Engineer: The target is a bacterial mannose-6-phosphate isomerase-like protein of the cupin superfamily, and the binder is a 93-residue minibinder.

Target sequence: METLWALGAALGVPFSRLVDPPRPNVRVIRVGEGSATHSEQANYAATLLASCPPNARRDLYRIGAQPGEPRTSEPHMPGTTEHVVLGTGRALAGPAEEPVELGPGDYVTYPGDRPHVFEALEPDTTAVIVMEHI

Starting design: SNEDEMKRYLLLAITEESRRKSIRSFNAIRLMGLATPETKRRVAELFDLVDKLSKIAGRMINSGKYTEKGIKEFEKVASKFIRRLKEVEKIYQ

Here is the predicted structure of the unmutated complex.
Amino acid sequence: METLWALGAALGVPFSRLVDPPRPNVRVIRVGEGSATHSEQANYAATLLASCPPNARRDLYRIGAQPGEPRTSEPHMPGTTEHVVLGTGRALAGPAEEPVELGPGDYVTYPGDRPHVFEALEPDTTAVIVMEHI
Amino acid sequence: SNEDEMKRYLLLAITEESRRKSIRSFNAIRLMGLATPETKRRVAELFDLVDKLSKIAGRMINSGKYTEKGIKEFEKVASKFIRRLKEVEKIYQ
Repeated sequence: METLWALGAALGVPFSRLVDPPRPNVRVIRVGEGSATHSEQANYAATLLASCPPNARRDLYRIGAQPGEPRTSEPHMPGTTEHVVLGTGRALAGPAEEPVELGPGDYVTYPGDRPHVFEALEPDTTAVIVMEHI
Repeated sequence: SNEDEMKRYLLLAITEESRRKSIRSFNAIRLMGLATPETKRRVAELFDLVDKLSKIAGRMINSGKYTEKGIKEFEKVASKFIRRLKEVEKIYQ
């Protein structure tokens, strides 16, 4: 039993439904902060801003990319939807067969469980991607 | 019993959370452009371990018998899962 408790804690499992977890504090990740992970196939970096808590099915990423090779992605898990909001720059984003051009502030959503791309068309292109899954 | 109810909860919750973190890892390596044969293999191992957790937990939950041997078997697999998960998360976090 004590070992099961420790394993649950290590995975972030809630132990008591009788005690609500503390409300999250205000959390800020400034531009340039956070661990950006660089793609091996494109000049494209992603920072995981927020992973889903137990009661939600979404992860949030900050994207930074430069023109050149597109970032291509194999399908995510079945039932995954991606939501993209372009910040600065210009990009092609969406299903690999029919990507959509986005300018600043534009939004696109598409099934993430099919091949899809993100390709910066201008220097210093930025975006937020919300990955919604079941 | 109260102890059995807690064991049932923990077995189910640990298995569920392990699956959720495996799904996140699957999606993250693709989103970040890190899906190589090696990273895919590491993520596939996570799902194999979750399947094992599910089978071990299922046997005890379906029988209603939470044996010490069954619990220790589950704990061993869960410990391995956590170690492998930590290695995968370092790739994209």

How does it sit?

Analyst: The binder's first helix runs from the target's N-terminal helix, around Leu4 and Leu11, to its strands and the loop bearing His76 and Met77. The second helix also touches that loop, and the third meets the N-terminal helix. All structures and binding outcomes here are computed, not measured.

Engineer: What about binder Met6 to Glu with Leu34 to Gln?

Analyst: Met6 rests against target Met1 and Trp5, and Leu34, in a loop, against target Thr37. The pair is expected to help and becomes the incumbent. Glu6 only grazes Trp5, while Gln34 keeps Thr37, reaches target Glu40 and hydrogen-bonds to the backbone of target His38. An amide may suit that polar loop, though either substitution could be responsible.

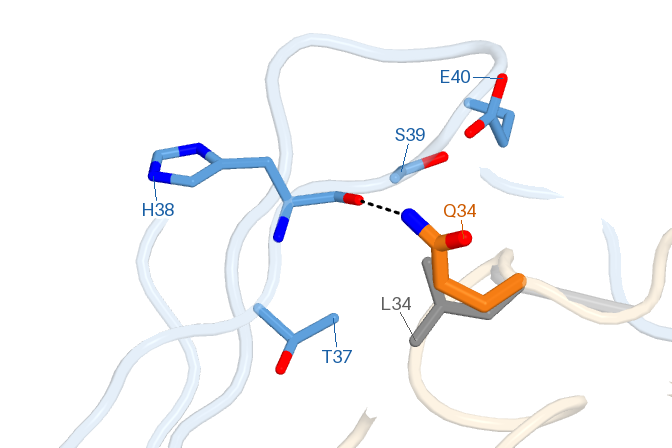
Leu34 to Gln near target Thr37, His38 and Glu40, with the old side chain gray, the new one orange and target residues blue. Only one of the repeated predictions is pictured each time, with dashes for its possible hydrogen bonds; the text follows the consensus of the predictions, so the two can differ.

Engineer: Ala78 to Val, in the third helix?

Analyst: Ala78 touches target Leu7. Predicted binding is about the same, so the incumbent stays. Valine keeps that contact, but binder Ile14 and Ile82 lose theirs with Leu7, so the added bulk may merely displace neighbors.

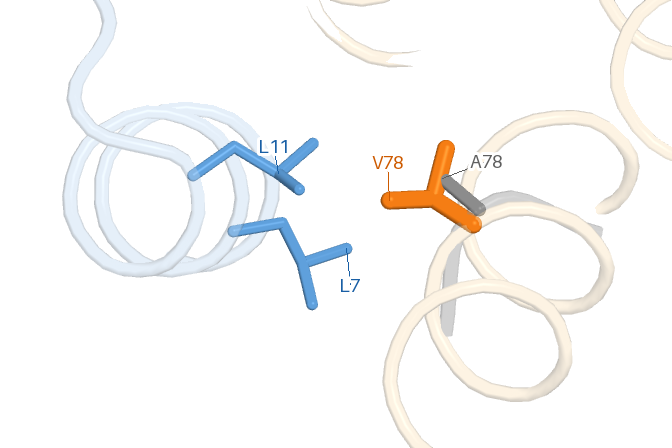
Ala78 to Val beside target Leu7 and Leu11.

Engineer: Ile14 to His?

Analyst: This first-helix residue nestles against target Leu4, Leu7 and Gly8. The variant is a poorer predicted binder. Histidine touches target Leu7 and Leu11 but leaves Leu4, as does binder Ile71. A polar ring probably fits this greasy surface less well.

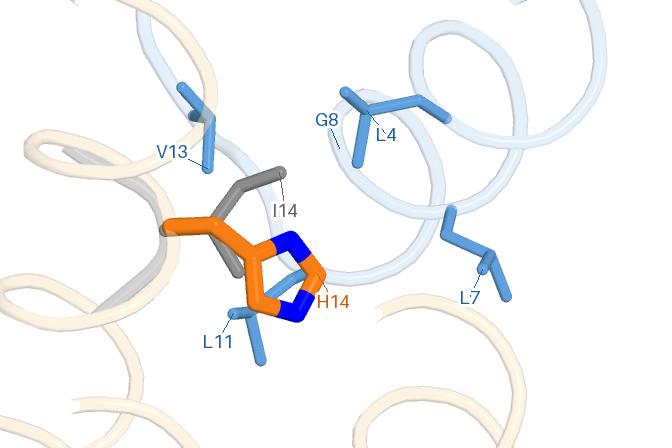
Ile14 to His among target Leu4, Leu7, Gly8 and Leu11.

Engineer: Arg30 to Ile together with Met32 to Arg?

Analyst: Near the first helix's end, Arg30 hydrogen-bonds to the backbone of target Pro75 and leans on His76, while Met32 lies against target Thr37, Ala46 and Tyr61. The pair is expected to hurt badly. No reliable placement emerges, so a lost hydrogen bond and a charge forced into a largely nonpolar site are only possible explanations.

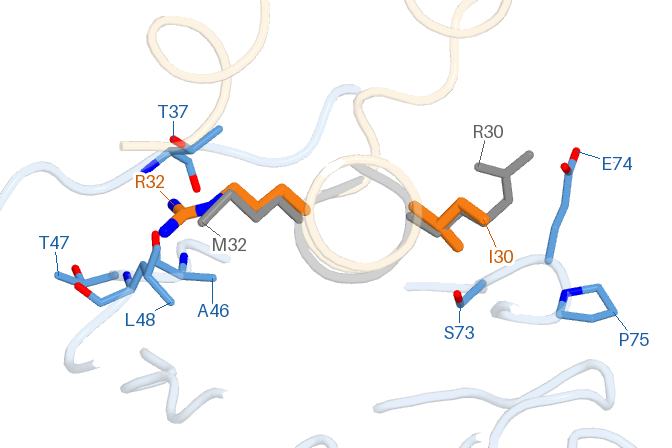
Arg30 to Ile and Met32 to Arg, overlaid on the earlier pose, near target Thr37, Ala46, Glu74 and Pro75.

Engineer: Gln34 to Asp?

Analyst: Gln34 contacts target Thr37, His38 and Glu40. Aspartate is expected to hurt. It loses the His38 bond and brings negative charge near Glu40, whose backbone bond with binder Gly33 also disappears. Repulsion is a likely cause.

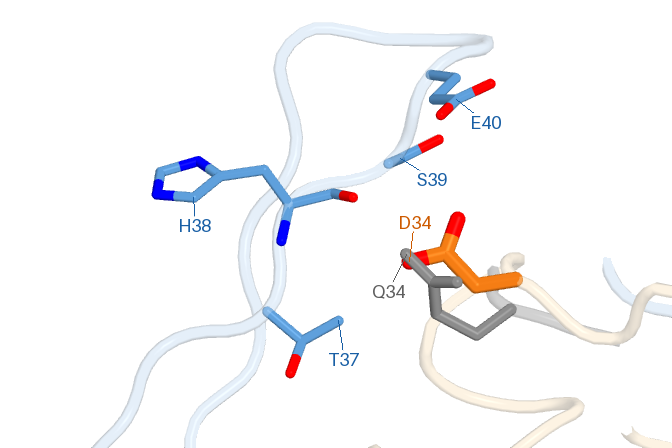
Gln34 to Asp beside target Thr37, His38 and Glu40.

Engineer: Arg20 to Tyr with Gln34 to Leu?

Analyst: Arg20, midway along the first helix, hydrogen-bonds to the target backbone at Pro53, Pro54 and Ala56, despite target Arg57 nearby. Gln34 has its bond to target His38. This is a poorer predicted binder. Tyr20 bonds instead to target Cys52 and Asp59, and Leu34 cannot bond through its side chain. Either loss could outweigh the new contacts.

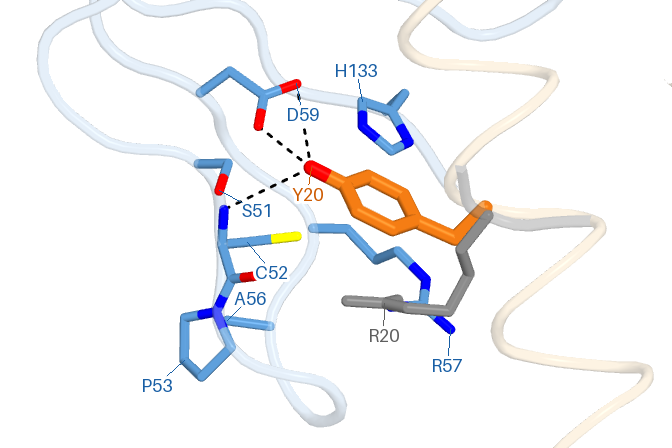
Arg20 to Tyr near target Cys52, Pro53, Ala56, Arg57 and Asp59.

Engineer: Glu16 to Ile?

Analyst: Glu16, in the first helix, forms a salt bridge with target Arg57. The predicted effect is neutral, and the incumbent stands. Isoleucine finds no lasting partner, suggesting that the bridge contributes little.

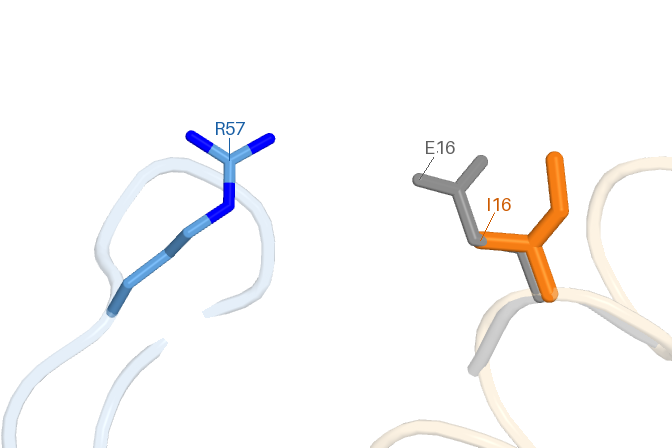
Glu16 to Ile near target Arg57.

Engineer: Gln93 to Met, at the C-terminus?

Analyst: Gln93 lies against target Leu48. The variant is a better predicted binder and takes over as incumbent. Met93 leaves Leu48 and bonds through its backbone to target Ser35. Since that bond needs no particular side chain, the contacts don't really explain the gain.

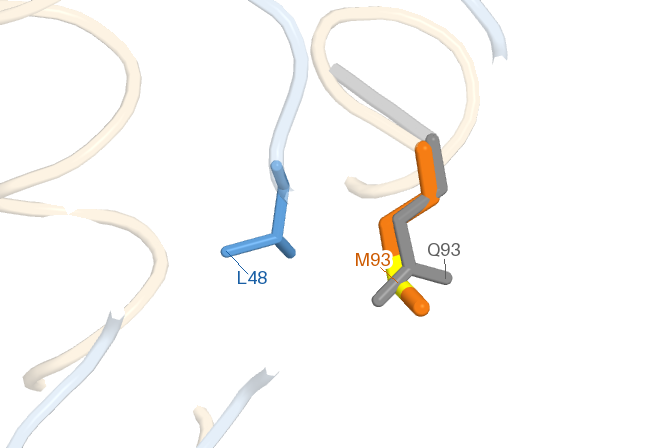
Gln93 to Met near target Leu48.

Engineer: Glu5 to Arg and Leu10 to Ile, early in the first helix?

Analyst: Glu5 pairs with target Arg17, and Leu10 touches target Leu4. Predicted binding hardly moves, so neither is kept. The salt bridge goes, while Ile10 holds Leu4 and adds target Trp5. Both may be tolerated, or their effects may cancel.

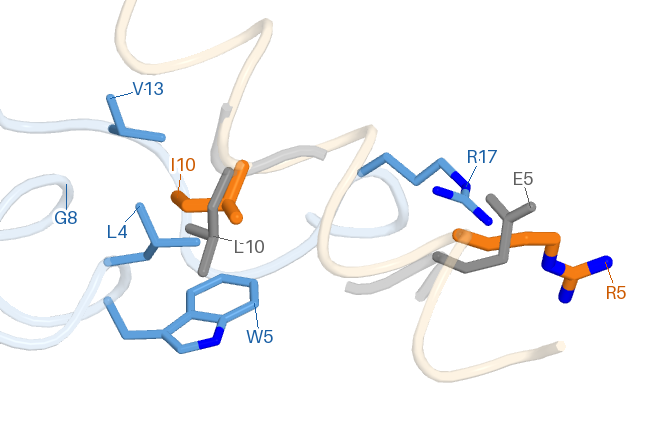
Glu5 to Arg and Leu10 to Ile near target Leu4, Trp5 and Arg17.

Engineer: Phe26 to Met?

Analyst: From the first helix, Phe26 presses against target His76 and Met77. This substitution is expected to hurt greatly. Methionine retains Met77 but loses His76, which suggests that a flexible chain cannot replace the flat ring.

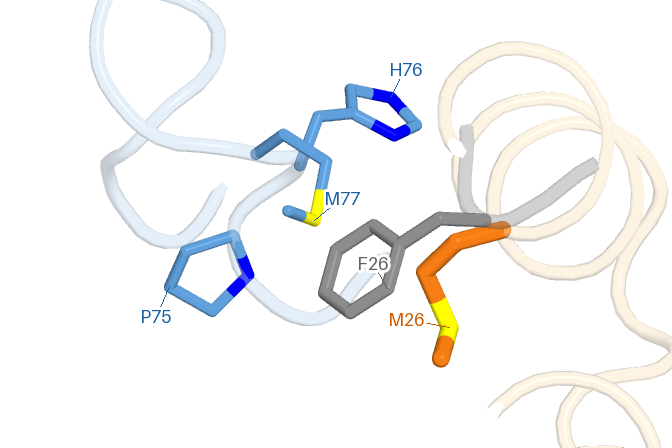
Phe26 to Met beside target His76 and Met77.

Engineer: Tyr9 to Ile with Arg30 to Ser?

Analyst: Tyr9, in the first helix, covers target Pro14 through Arg17 and hydrogen-bonds to Pro14's backbone. Arg30 engages target Pro75 and His76 and forms a salt bridge with Glu74. The result is a much poorer predicted binder. Ile9 reaches only Arg17, and Ser30 makes just a backbone bond to target Ser73. Both shorter side chains give up contacts, so the blame cannot be divided.

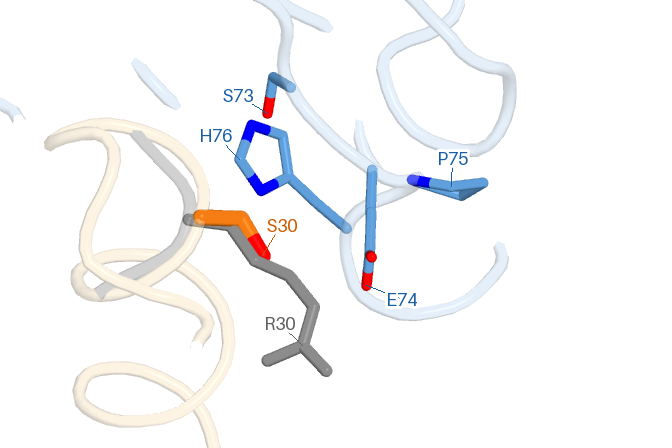
Arg30 to Ser near target Ser73, Glu74, Pro75 and His76.

Engineer: Phe26 to Trp?

Analyst: The incumbent's phenylalanine sits against target His76 and Met77. Tryptophan is expected to hurt. It keeps both contacts, but binder Arg30 loses His76, perhaps crowded out. The penalty is smaller than methionine's, consistent with a site that prefers a ring of modest size.

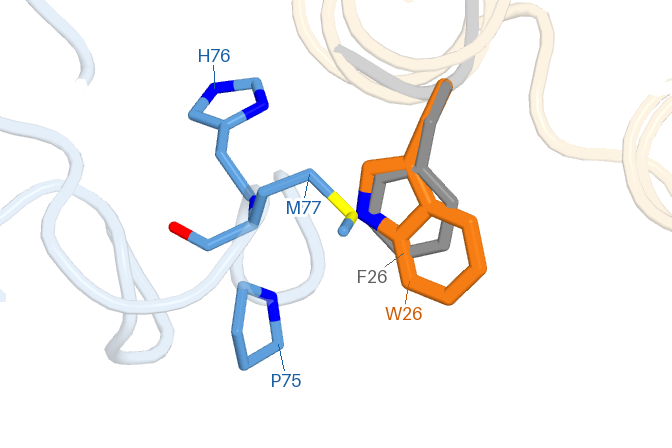
Phe26 to Trp beside target His76 and Met77.

Engineer: Glu17 to Val and Ser18 to Asp?

Analyst: In the first helix, Glu17 lies along target Leu11 and Val13, and Ser18 just brushes Leu11. Together the substitutions make a far poorer predicted binder. The complex is too uncertain to read contacts from. Both new residues are less suited to helices than glutamate, and aspartate adds charge near a leucine, but these are guesses.

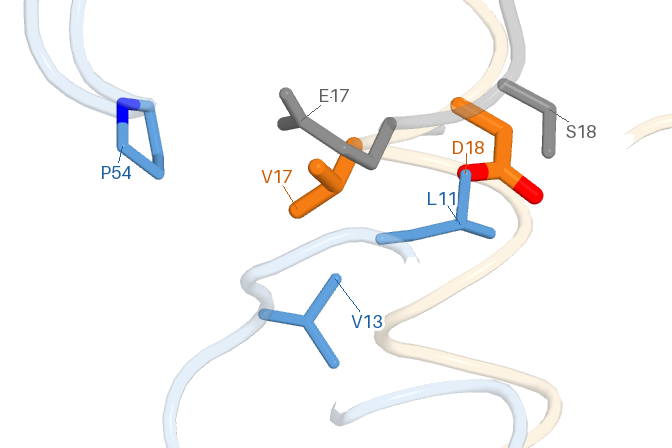
Glu17 to Val and Ser18 to Asp, overlaid on the earlier pose, near target Leu11 and Val13.

Engineer: Leu10 to Glu?

Analyst: Leu10 meets target Leu4. Glutamate is expected to hurt severely. It still reaches Leu4, but binder Ala13 loses target Val13 and binder Ile14 loses target Leu7. A charge probably unsettles this hydrophobic patch, where isoleucine appeared acceptable.

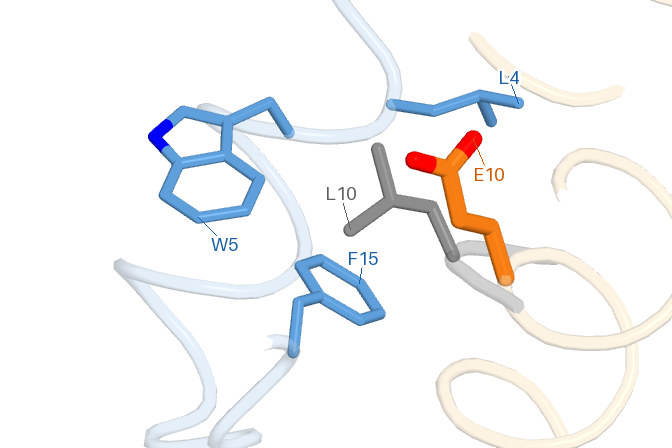
Leu10 to Glu near target Leu4, Trp5 and Phe15.

Engineer: Arg24 to Tyr?

Analyst: Arg24, in the first helix, hydrogen-bonds to target Ser51 and lies against Asp59. Tyrosine gives a poorer predicted binder. It leaves both for target Cys52 and His133. A positive hydrogen-bond donor likely suits the serine and aspartate better.

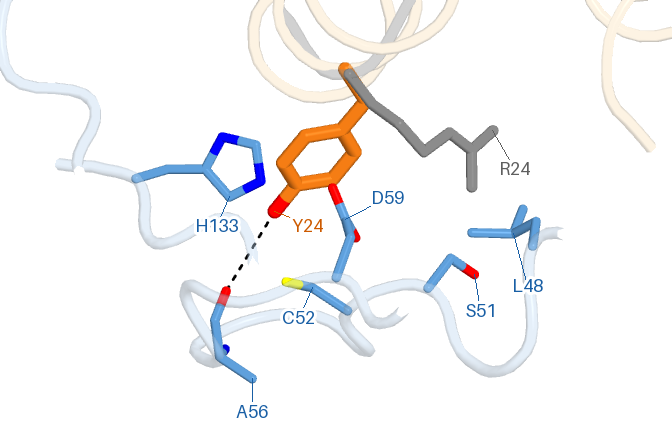
Arg24 to Tyr among target Ser51, Cys52, Asp59 and His133.

Engineer: Tyr9 to Glu with Glu17 to Ser?

Analyst: Tyr9 spans target Pro14 through Arg17, and binder Glu17 touches target Leu11 and Val13. The combination is expected to hurt. Glu9 makes no stable contact, and Ser17 trades its packing for a bond to Leu11's backbone. Reduced surface coverage may be the cause, though neither substitution is isolated.

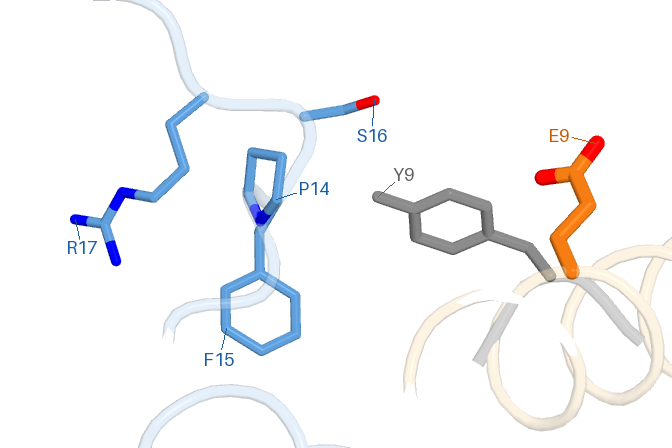
Tyr9 to Glu near target Pro14, Phe15, Ser16 and Arg17.

Engineer: Which design comes out best?

Analyst: The one carrying Met6 to Glu, Leu34 to Gln and Gln93 to Met. It is a far better predicted binder than the start, with a confidently modelled interface.

Final design: SNEDEEKRYLLLAITEESRRKSIRSFNAIRLMGQATPETKRRVAELFDLVDKLSKIAGRMINSGKYTEKGIKEFEKVASKFIRRLKEVEKIYM

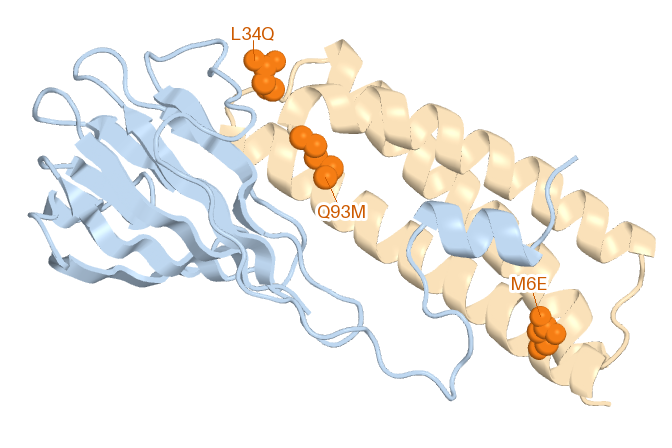
The final complex, with the target pale blue, the binder pale orange and side chains that differ from the start as orange spheres.

Engineer: What does this target want from a binder?

Analyst: The predictions favor aliphatic side chains at binder positions 10 and 14 against the target's N-terminal helix, phenylalanine at 26 against target His76 and Met77, and arginine at 24 by target Ser51 and Asp59. At 34 they lean toward a neutral amide, and at 93 they prefer methionine to glutamine, for unclear reasons. Binder Tyr9, Glu17, Arg20, Arg30 and Met32 look worth keeping, although each changes only within a pair. The salt bridge from binder Glu16 appears dispensable, and valine at 78 adds nothing. The predictions disfavor charged or polar groups in the leucine-rich patch, an acid beside target Glu40, and a flexible chain or larger ring at 26.